User: The target is ferredoxin-1 from Halalkalicoccus: MTHEITLEWPDDREETFSAEENETVLEAAARAGIRLPYDCRSGTCAECVGQVLKGSIEHRRMPRALEESDRTEGYALLCIAVPREDCRIRTGSRLTAELGSSPWG

The starting nanobody, numbered sequentially along its chain, is: EVQLVESGGGLVQPGGSLRLSCAASGFTYRYYWDSWVRQAPGKGLEWIGRIRSGGGTKYNPSLKSLVTISRDNSKNTLYLQMNSLRAEDTATYYCARVDLYSRDYSPDSAIWGQGTTVTVSS

The predicted pose of the binder on its target:
Amino acid sequence: MTHEITLEWPDDREETFSAEENETVLEAAARAGIRLPYDCRSGTCAECVGQVLKGSIEHRRMPRALEESDRTEGYALLCIAVPREDCRIRTGSRLTAELGSSPWG
Amino acid sequence: EVQLVESGGGLVQPGGSLRLSCAASGFTYRYYWDSWVRQAPGKGLEWIGRIRSGGGTKYNPSLKSLVTISRDNSKNTLYLQMNSLRAEDTATYYCARVDLYSRDYSPDSAIWGQGTTVTVSS
Repeated sequence: MTHEITLEWPDDREETFSAEENETVLEAAARAGIRLPYDCRSGTCAECVGQVLKGSIEHRRMPRALEESDRTEGYALLCIAVPREDCRIRTGSRLTAELGSSPWG
Repeated sequence: EVQLVESGGGLVQPGGSLRLSCAASGFTYRYYWDSWVRQAPGKGLEWIGRIRSGGGTKYNPSLKSLVTISRDNSKNTLYLQMNSLRAEDTATYYCARVDLYSRDYSPDSAIWGQGTTVTVSS
């Protein structure tokens, strides 16, 4: 079973590709020639963070770099996130800045 | 031209409730932080809380039980519900918006409203 993934970038570009069963978003993007940010690939850092706007994912491992409230707001670590539906996902290397506590508290 | 306009301030009796509004217009970016901040007469700015465009909220722990921040996306409007108001809640209340893609999240990078004044008095 495959799922269609649509990525939304900060410059309003969209890219669409298929994720195979059990592929993470990062793995599927790489197979489609699409470069996504990552570092650890284990869920302990937030470099691969995206925000699921539509659809659903399941993290293959505990997403230690995300707070519970971030996960409720749709943030996901794309290096360990496996799609369960067709998804629309906001991505880009600048999303890590959003996970800090701000503005101003 | 980007603009935030607060409304709903005024005189309210102690123990009362009030809902402030912050109407946003002219913004081209879809992802942002919206924050409420207040300034009592003669005092510095006090952060009340914030909501991200995706709905995630955080509050000043000292105010958390008294306030609720929400948004109505169809009206592009941010709300601050305040309950059990006391004289110490007398202040000018401001909303502010920061682009989520900003390199700098400092208050200087925000668009600020002009403020709405709340007076809590008998």

Model: Every structure and outcome here is a prediction about the interface, and none has been checked by experiment.

User: What happens in the first step, with G56->R and Y101->V in the binder?

Model: The pair is computed to be strongly unfavorable. In the starting baseline, the backbone of G56 in CDR2 hydrogen-bonds to target E73, while Y101 in CDR3 rests on target P10 and bonds to R90 and, through its backbone, R94. The variant has no reliable placement. Arginine may crowd the loop and valine lacks tyrosine's reach, but their effects cannot be separated.

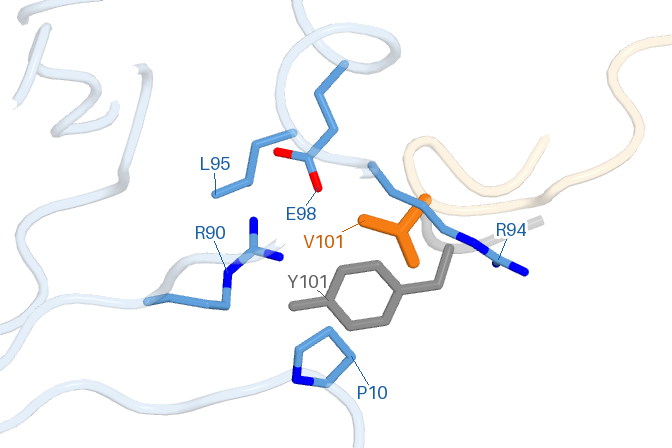
Y101->V near target P10, R90 and R94, with the old side chain gray, the new one orange and target residues blue. In every panel, a dashed line is a polar contact in that particular model; the description keeps to bonds found in a majority of the models.

User: What about W33->N with Y105->M?

Model: This variant is predicted to bind far more weakly. W33 in CDR1 lies against target E98, S102 and P103. Y105 in CDR3 touches target A97, and its backbone bonds to target W104. With both rings gone, the binding mode becomes uncertain, perhaps because too much flat packing surface is removed.

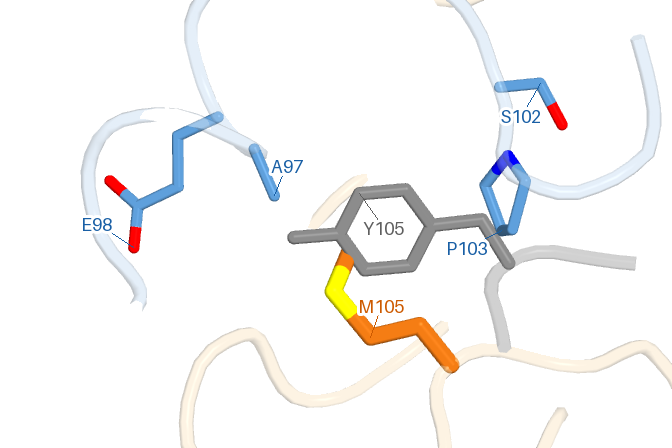
Y105->M beside target A97, E98, S102 and P103.

User: And G55->L alone?

Model: It comes out far behind in the prediction. G55 in CDR2 only grazes target E73, so lost contacts hardly explain why the variant cannot be placed with confidence. The loop may need glycine's small size or its unusual backbone angles.

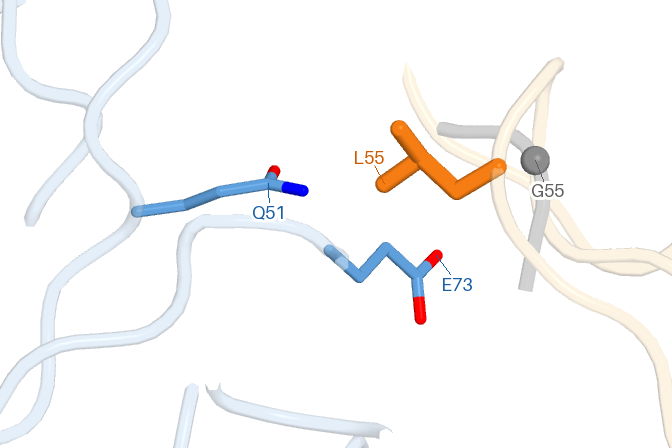
G55->L near target Q51 and E73, with the variant overlaid on the baseline pose.

User: How do Y31->Q and G55->R fare?

Model: They are heavily disfavored by the calculation. Y31 in CDR1 hydrogen-bonds to target E8 and leans on E8 and R90, while G55 sits just beside target E73. No dependable complex emerges. Given the previous step, replacing the glycine might be enough to account for this.

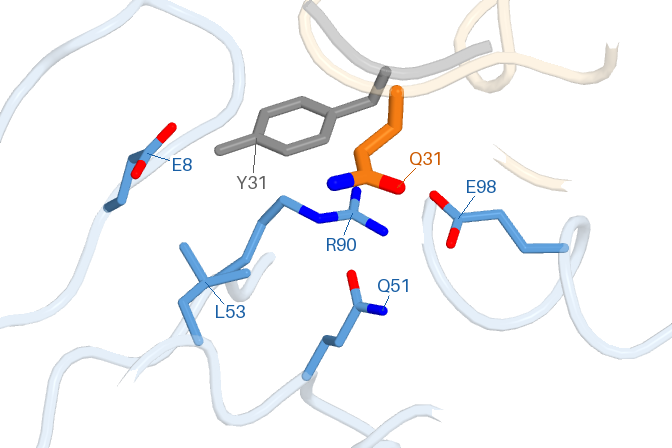
Y31->Q near target E8, Q51, L53 and R90, with the variant overlaid on the baseline pose.

User: What do R30->T and R103->Y do?

Model: The design is predicted to bind much more tightly, and both substitutions enter the baseline. In CDR1, R30 gives up salt bridges to target E8 and D12, and T30 finds no lasting partner. In CDR3, where R103 has no stable contact, Y103 nestles against target P10, R94 and L95 and hydrogen-bonds to R90. Binder Y31 also shifts from target E8 and R90 to Q51 and L53, and framework W47 picks up target S101.

A neutral ring plausibly suits this patch of arginines and nonpolar side chains better than another positive charge, though this step cannot divide the credit between the substitutions.

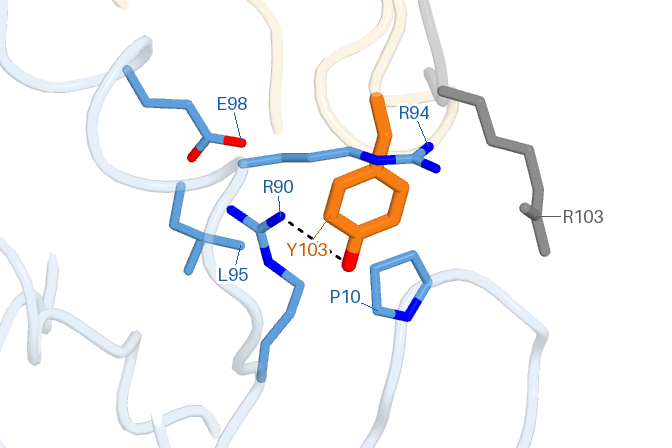
R103->Y among target P10, R90, R94 and L95, with the old binder overlaid on the new pose.

User: From that baseline, what does W33->Y do?

Model: It is predicted to be very harmful. W33 here rests against target E98, and with tyrosine the binder has no trustworthy placement. An aromatic ring alone seems insufficient, which suggests that the size or shape of tryptophan's double ring matters.

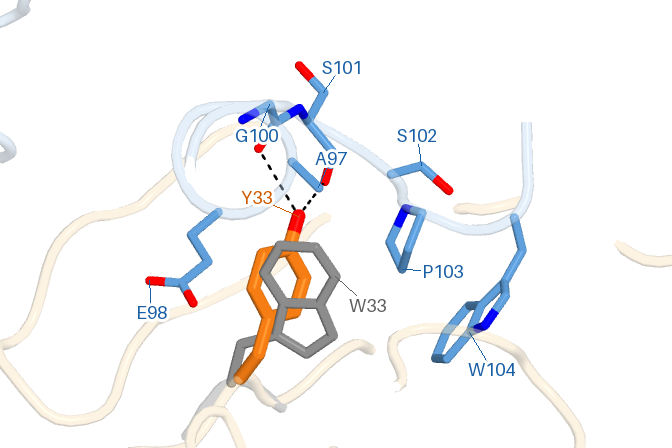
W33->Y beside target E98 and the stretch from G100 to W104.

User: How about W33->H with Y101->L?

Model: This pair comes out far behind in the prediction. H33 trades packing against target E98 for a hydrogen bond to its backbone. Y101, which in this baseline bonds to target E8 and lies along R90, becomes a leucine with no persistent contact. Nearby, binder Y31 swings back to target R90, and binder R50 loses its bond to the E98 backbone. Either smaller side chain could be responsible.

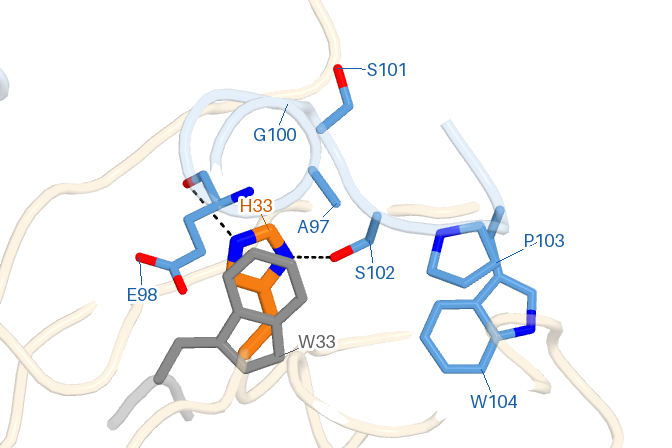
W33->H near target E98, G100, S101 and W104.

User: What is the result of G54->K?

Model: It is computed to be highly unfavorable. The backbone of G54 in CDR2 hydrogen-bonds to target E73, and the lysine variant settles into no convincing arrangement. A positive charge might seem suited to a neighboring glutamate, but the shape of the loop probably matters more.

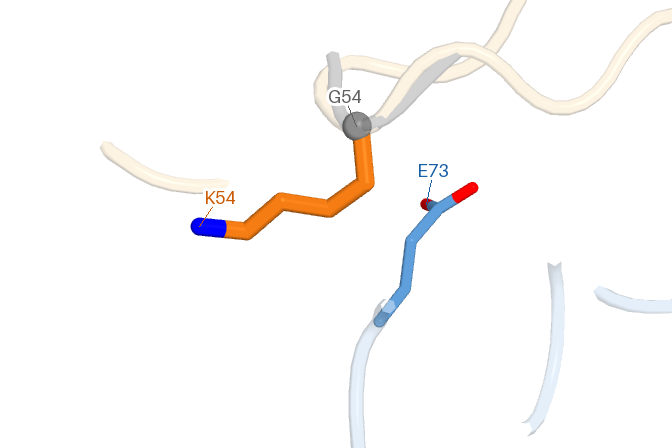
G54->K near target E73, with the variant overlaid on the baseline pose.

User: And Y101->T by itself?

Model: The binder is predicted to bind much more weakly. Threonine keeps neither the bond to target E8 nor the packing against R90, and binder Y105 loses its bond to the backbone of target R94. A new contact between binder W47 and target G105 does not compensate. The short, branched side chain probably cannot span the gap that tyrosine fills.

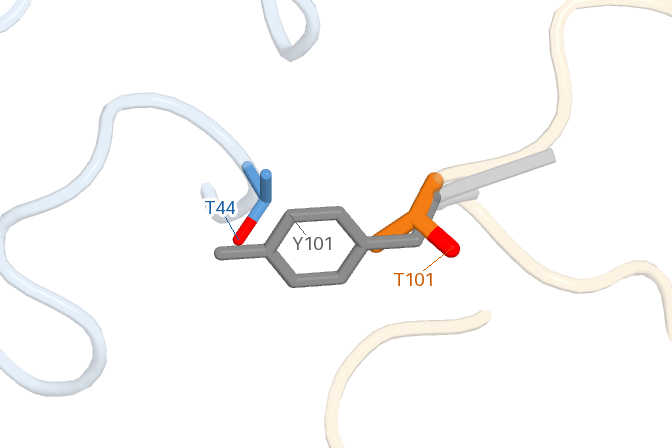
Y101->T with target T44, the old binder overlaid on the new pose.

User: What follows from Y31->R?

Model: It is favored by the calculation and joins the baseline. R31 keeps the contact with target Q51, lets go of L53 and sits near the like charge of target R90, while binder Y101 loses its bond to target E8. Those changes do not explain a gain. However, binder W33 now also lies against target G100, S101 and W104, so the benefit may come from better seating of the target's C-terminal tail.

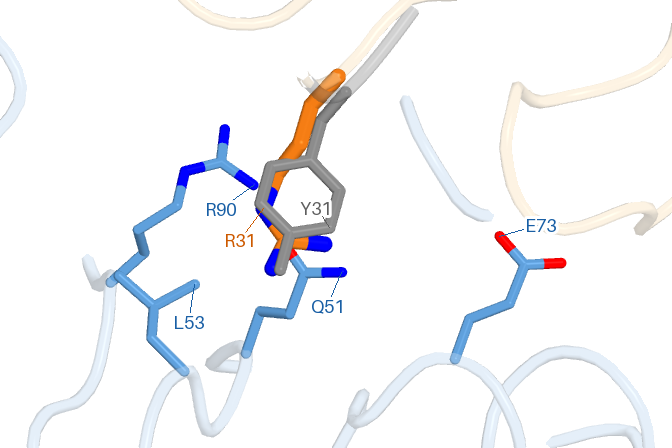
Y31->R among target Q51, L53, E73 and R90.

User: What if R31->Y is combined with K58->R?

Model: The combination is strongly disfavored by the calculation. In CDR2, R58 retains lysine's salt bridge to target E67 and its contact with G100, adding S101 and a bond to the L99 backbone. Y31 regains target L53, but binder W33 loses target G100, S101 and W104. Undoing the previous gain probably contributes, and the extra contacts at position 58 do not offset it. R31 and K58 stay.

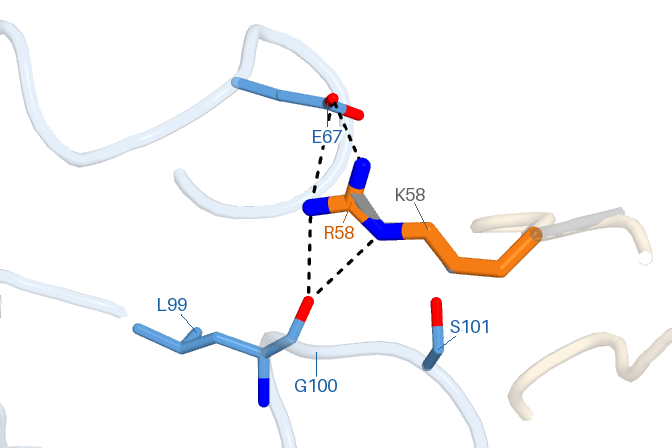
K58->R beside target E67, L99, G100 and S101.

User: How does G56->T turn out?

Model: It is predicted to be severely harmful. G56 bonds through its backbone to target E73, and with threonine the complex is no longer well defined. As at binder positions 54 and 55, a side chain may distort the turn or obstruct its close approach, which would also fit the earlier arginine here.

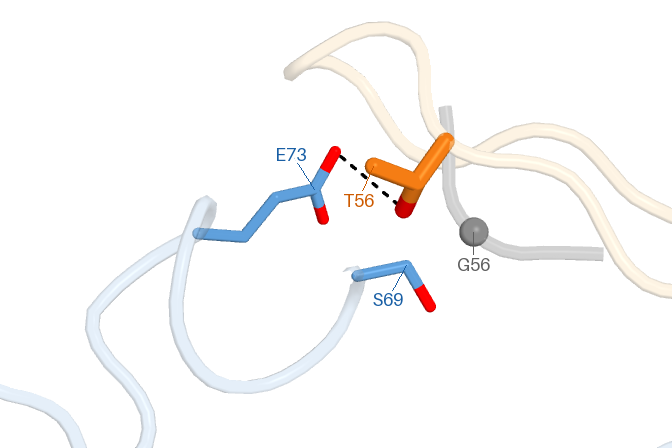
G56->T near target S69 and E73.

User: What about R50->S with Y101->E?

Model: Together they are computed to be very unfavorable. R50 in CDR2 hydrogen-bonds to the backbone of target E98, L99 and G100, and Y101 lies against target R90. Neither replacement holds a steady contact, although binder R31 gains a salt bridge to target E98. Serine is presumably too short, and glutamate forms no stable pair with R90 despite its opposite charge. Their shares of the loss are unknown.

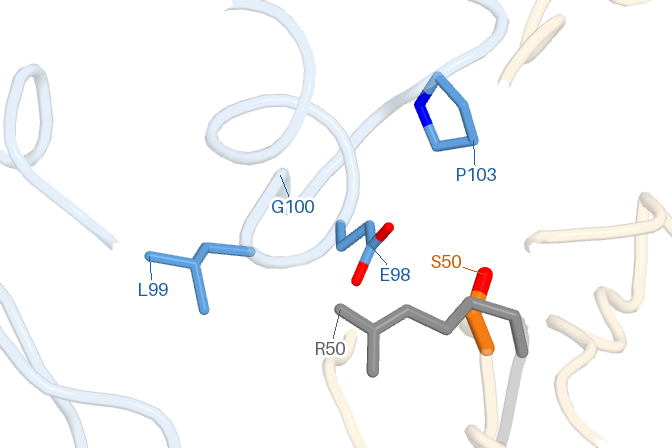
R50->S near target E98, L99, G100 and P103.

User: And R52->H with Y103->K?

Model: That design comes out far behind in the prediction. R52 in CDR2 forms salt bridges with target D70 and E73, leans on Y75 and bonds to the E98 backbone. Y103 fills the target patch of P10, R90, R94 and L95. The variant's position is unresolved. Histidine is shorter and mostly neutral, while lysine brings positive charge toward arginines, so both could be mismatched.

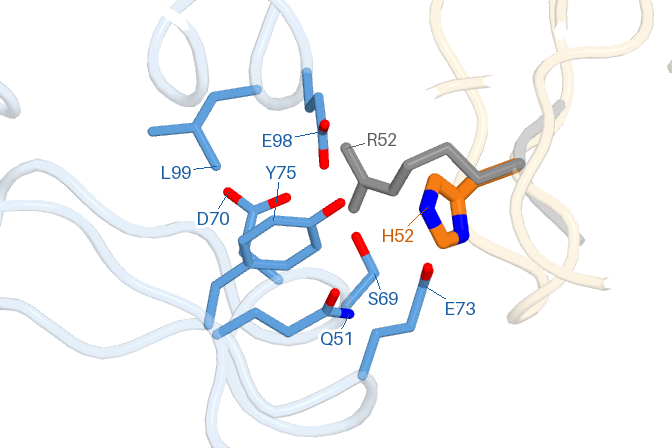
R52->H near target D70, E73, Y75 and E98, with the variant overlaid on the baseline pose.

User: What happens with W33->H and R52->N?

Model: The variant is predicted to bind far more weakly. It has no credible docked arrangement, so the reasons must be inferred from the baseline. Histidine offers less surface than W33 spreads over target E98, G100, S101 and W104, and neutral asparagine cannot replace the salt bridges to target D70 and E73.

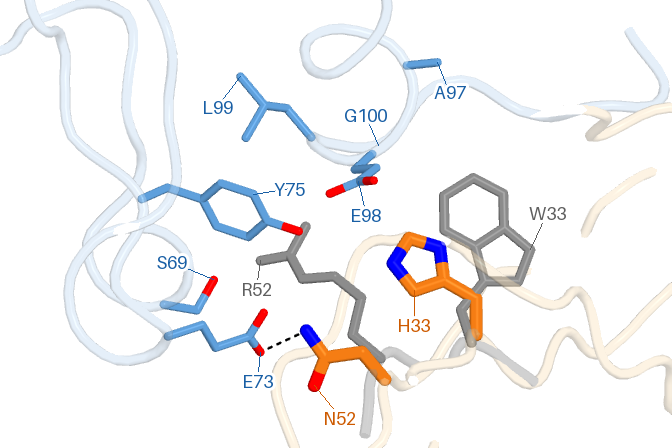
R52->N and W33->H near target E73, Y75, E98 and G100.

User: How do V98->L and Y103->V compare with the baseline?

Model: They are sharply disfavored by the calculation. V98 in CDR3 sits against target W104, which the larger leucine only brushes. V103 makes a backbone hydrogen bond to target R94 but loses the ring's packing and its bond to R90. Binder W33 also loses target W104. Fit appears to suffer at both sites, so neither substitution takes the blame alone.

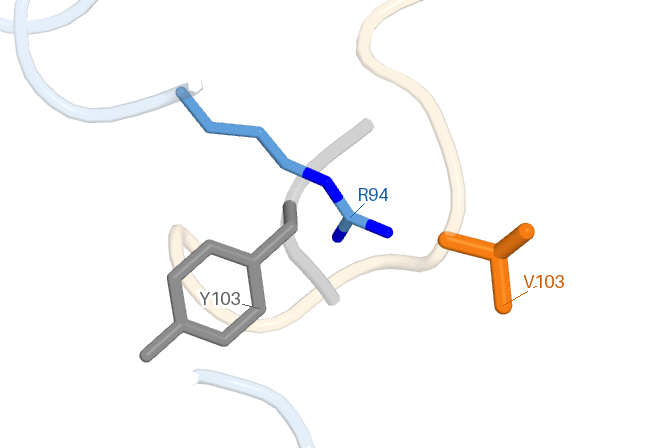
Y103->V beside target R94, with the old binder overlaid on the new pose.

User: What does Y103->E do on its own?

Model: It is predicted to be very harmful. Y103 lies across target P10, R90, R94 and L95, whereas the glutamate variant cannot be reliably positioned. Opposite charge might attract the arginines, but this patch appears to need a broad ring against its nonpolar surfaces.

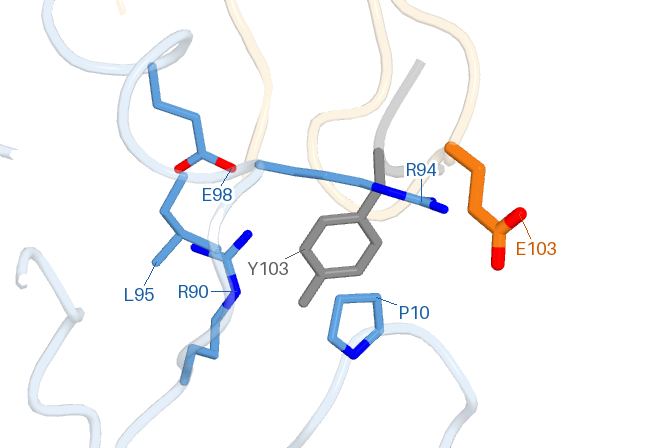
Y103->E among target P10, R90, R94 and L95, with the variant overlaid on the baseline pose.

User: And L100->S?

Model: It is computed to be strongly unfavorable. L100 in CDR3 presses against target E98, while serine only skims E98 and R90. Binder R31 and W33 lose their packing against target Q51 and W104, respectively, and binder Y105 loses its bond to the target R94 backbone. Leucine's bulk may brace the surrounding interface.

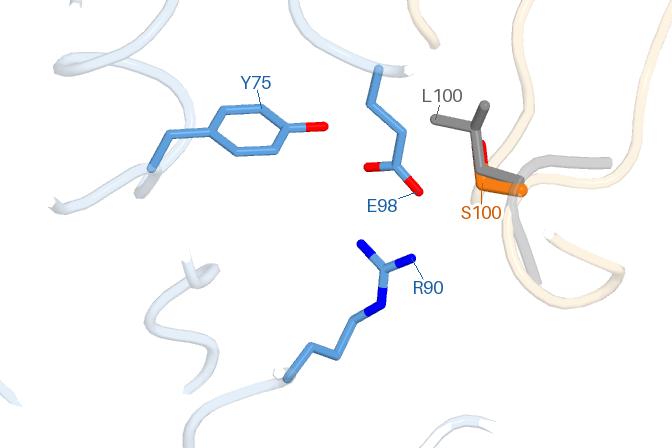
L100->S near target Y75, R90 and E98.

User: Which design is best overall?

Model: The baseline carrying R30->T, Y31->R and R103->Y comes out far ahead of the start in the prediction, with a confidently modelled interface. Its sequence is: EVQLVESGGGLVQPGGSLRLSCAASGFTYTRYWDSWVRQAPGKGLEWIGRIRSGGGTKYNPSLKSLVTISRDNSKNTLYLQMNSLRAEDTATYYCARVDLYSYDYSPDSAIWGQGTTVTVSS

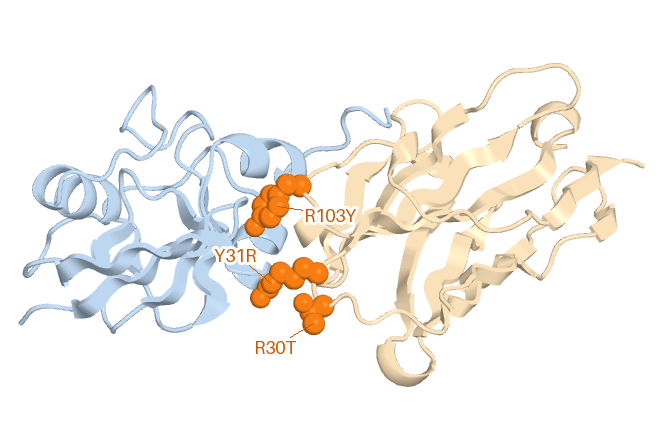
The whole final complex, with the target pale blue, the binder pale orange and side chains that differ from the start as orange spheres.

User: What does this target want from a binder?

Model: The predictions favor large packing side chains in CDR3: tyrosine at 103 against target P10, R90, R94 and L95, tyrosine at 101 beside target R90, and leucine at 100 on target E98. In CDR1 they favor tryptophan at 33 along the target's tail, and arginine over tyrosine at 31. Target W104 is also enclosed by binder S35, V37, W47, A96, V98, P107, A110 and W112, a largely nonpolar pocket that is mostly untested by substitution.

In CDR2, the favored design uses long, positive side chains: R52 for target D70 and E73, K58 for target E67, and R50 for the target backbone from E98 to G100. These are only changed in pairs, so their individual importance is less certain.

The predictions argue against replacing the binder's glycines at 54 to 56, shrinking its packing residues, or trading its rings at 101 and 103 for charges, even ones that look complementary to the target.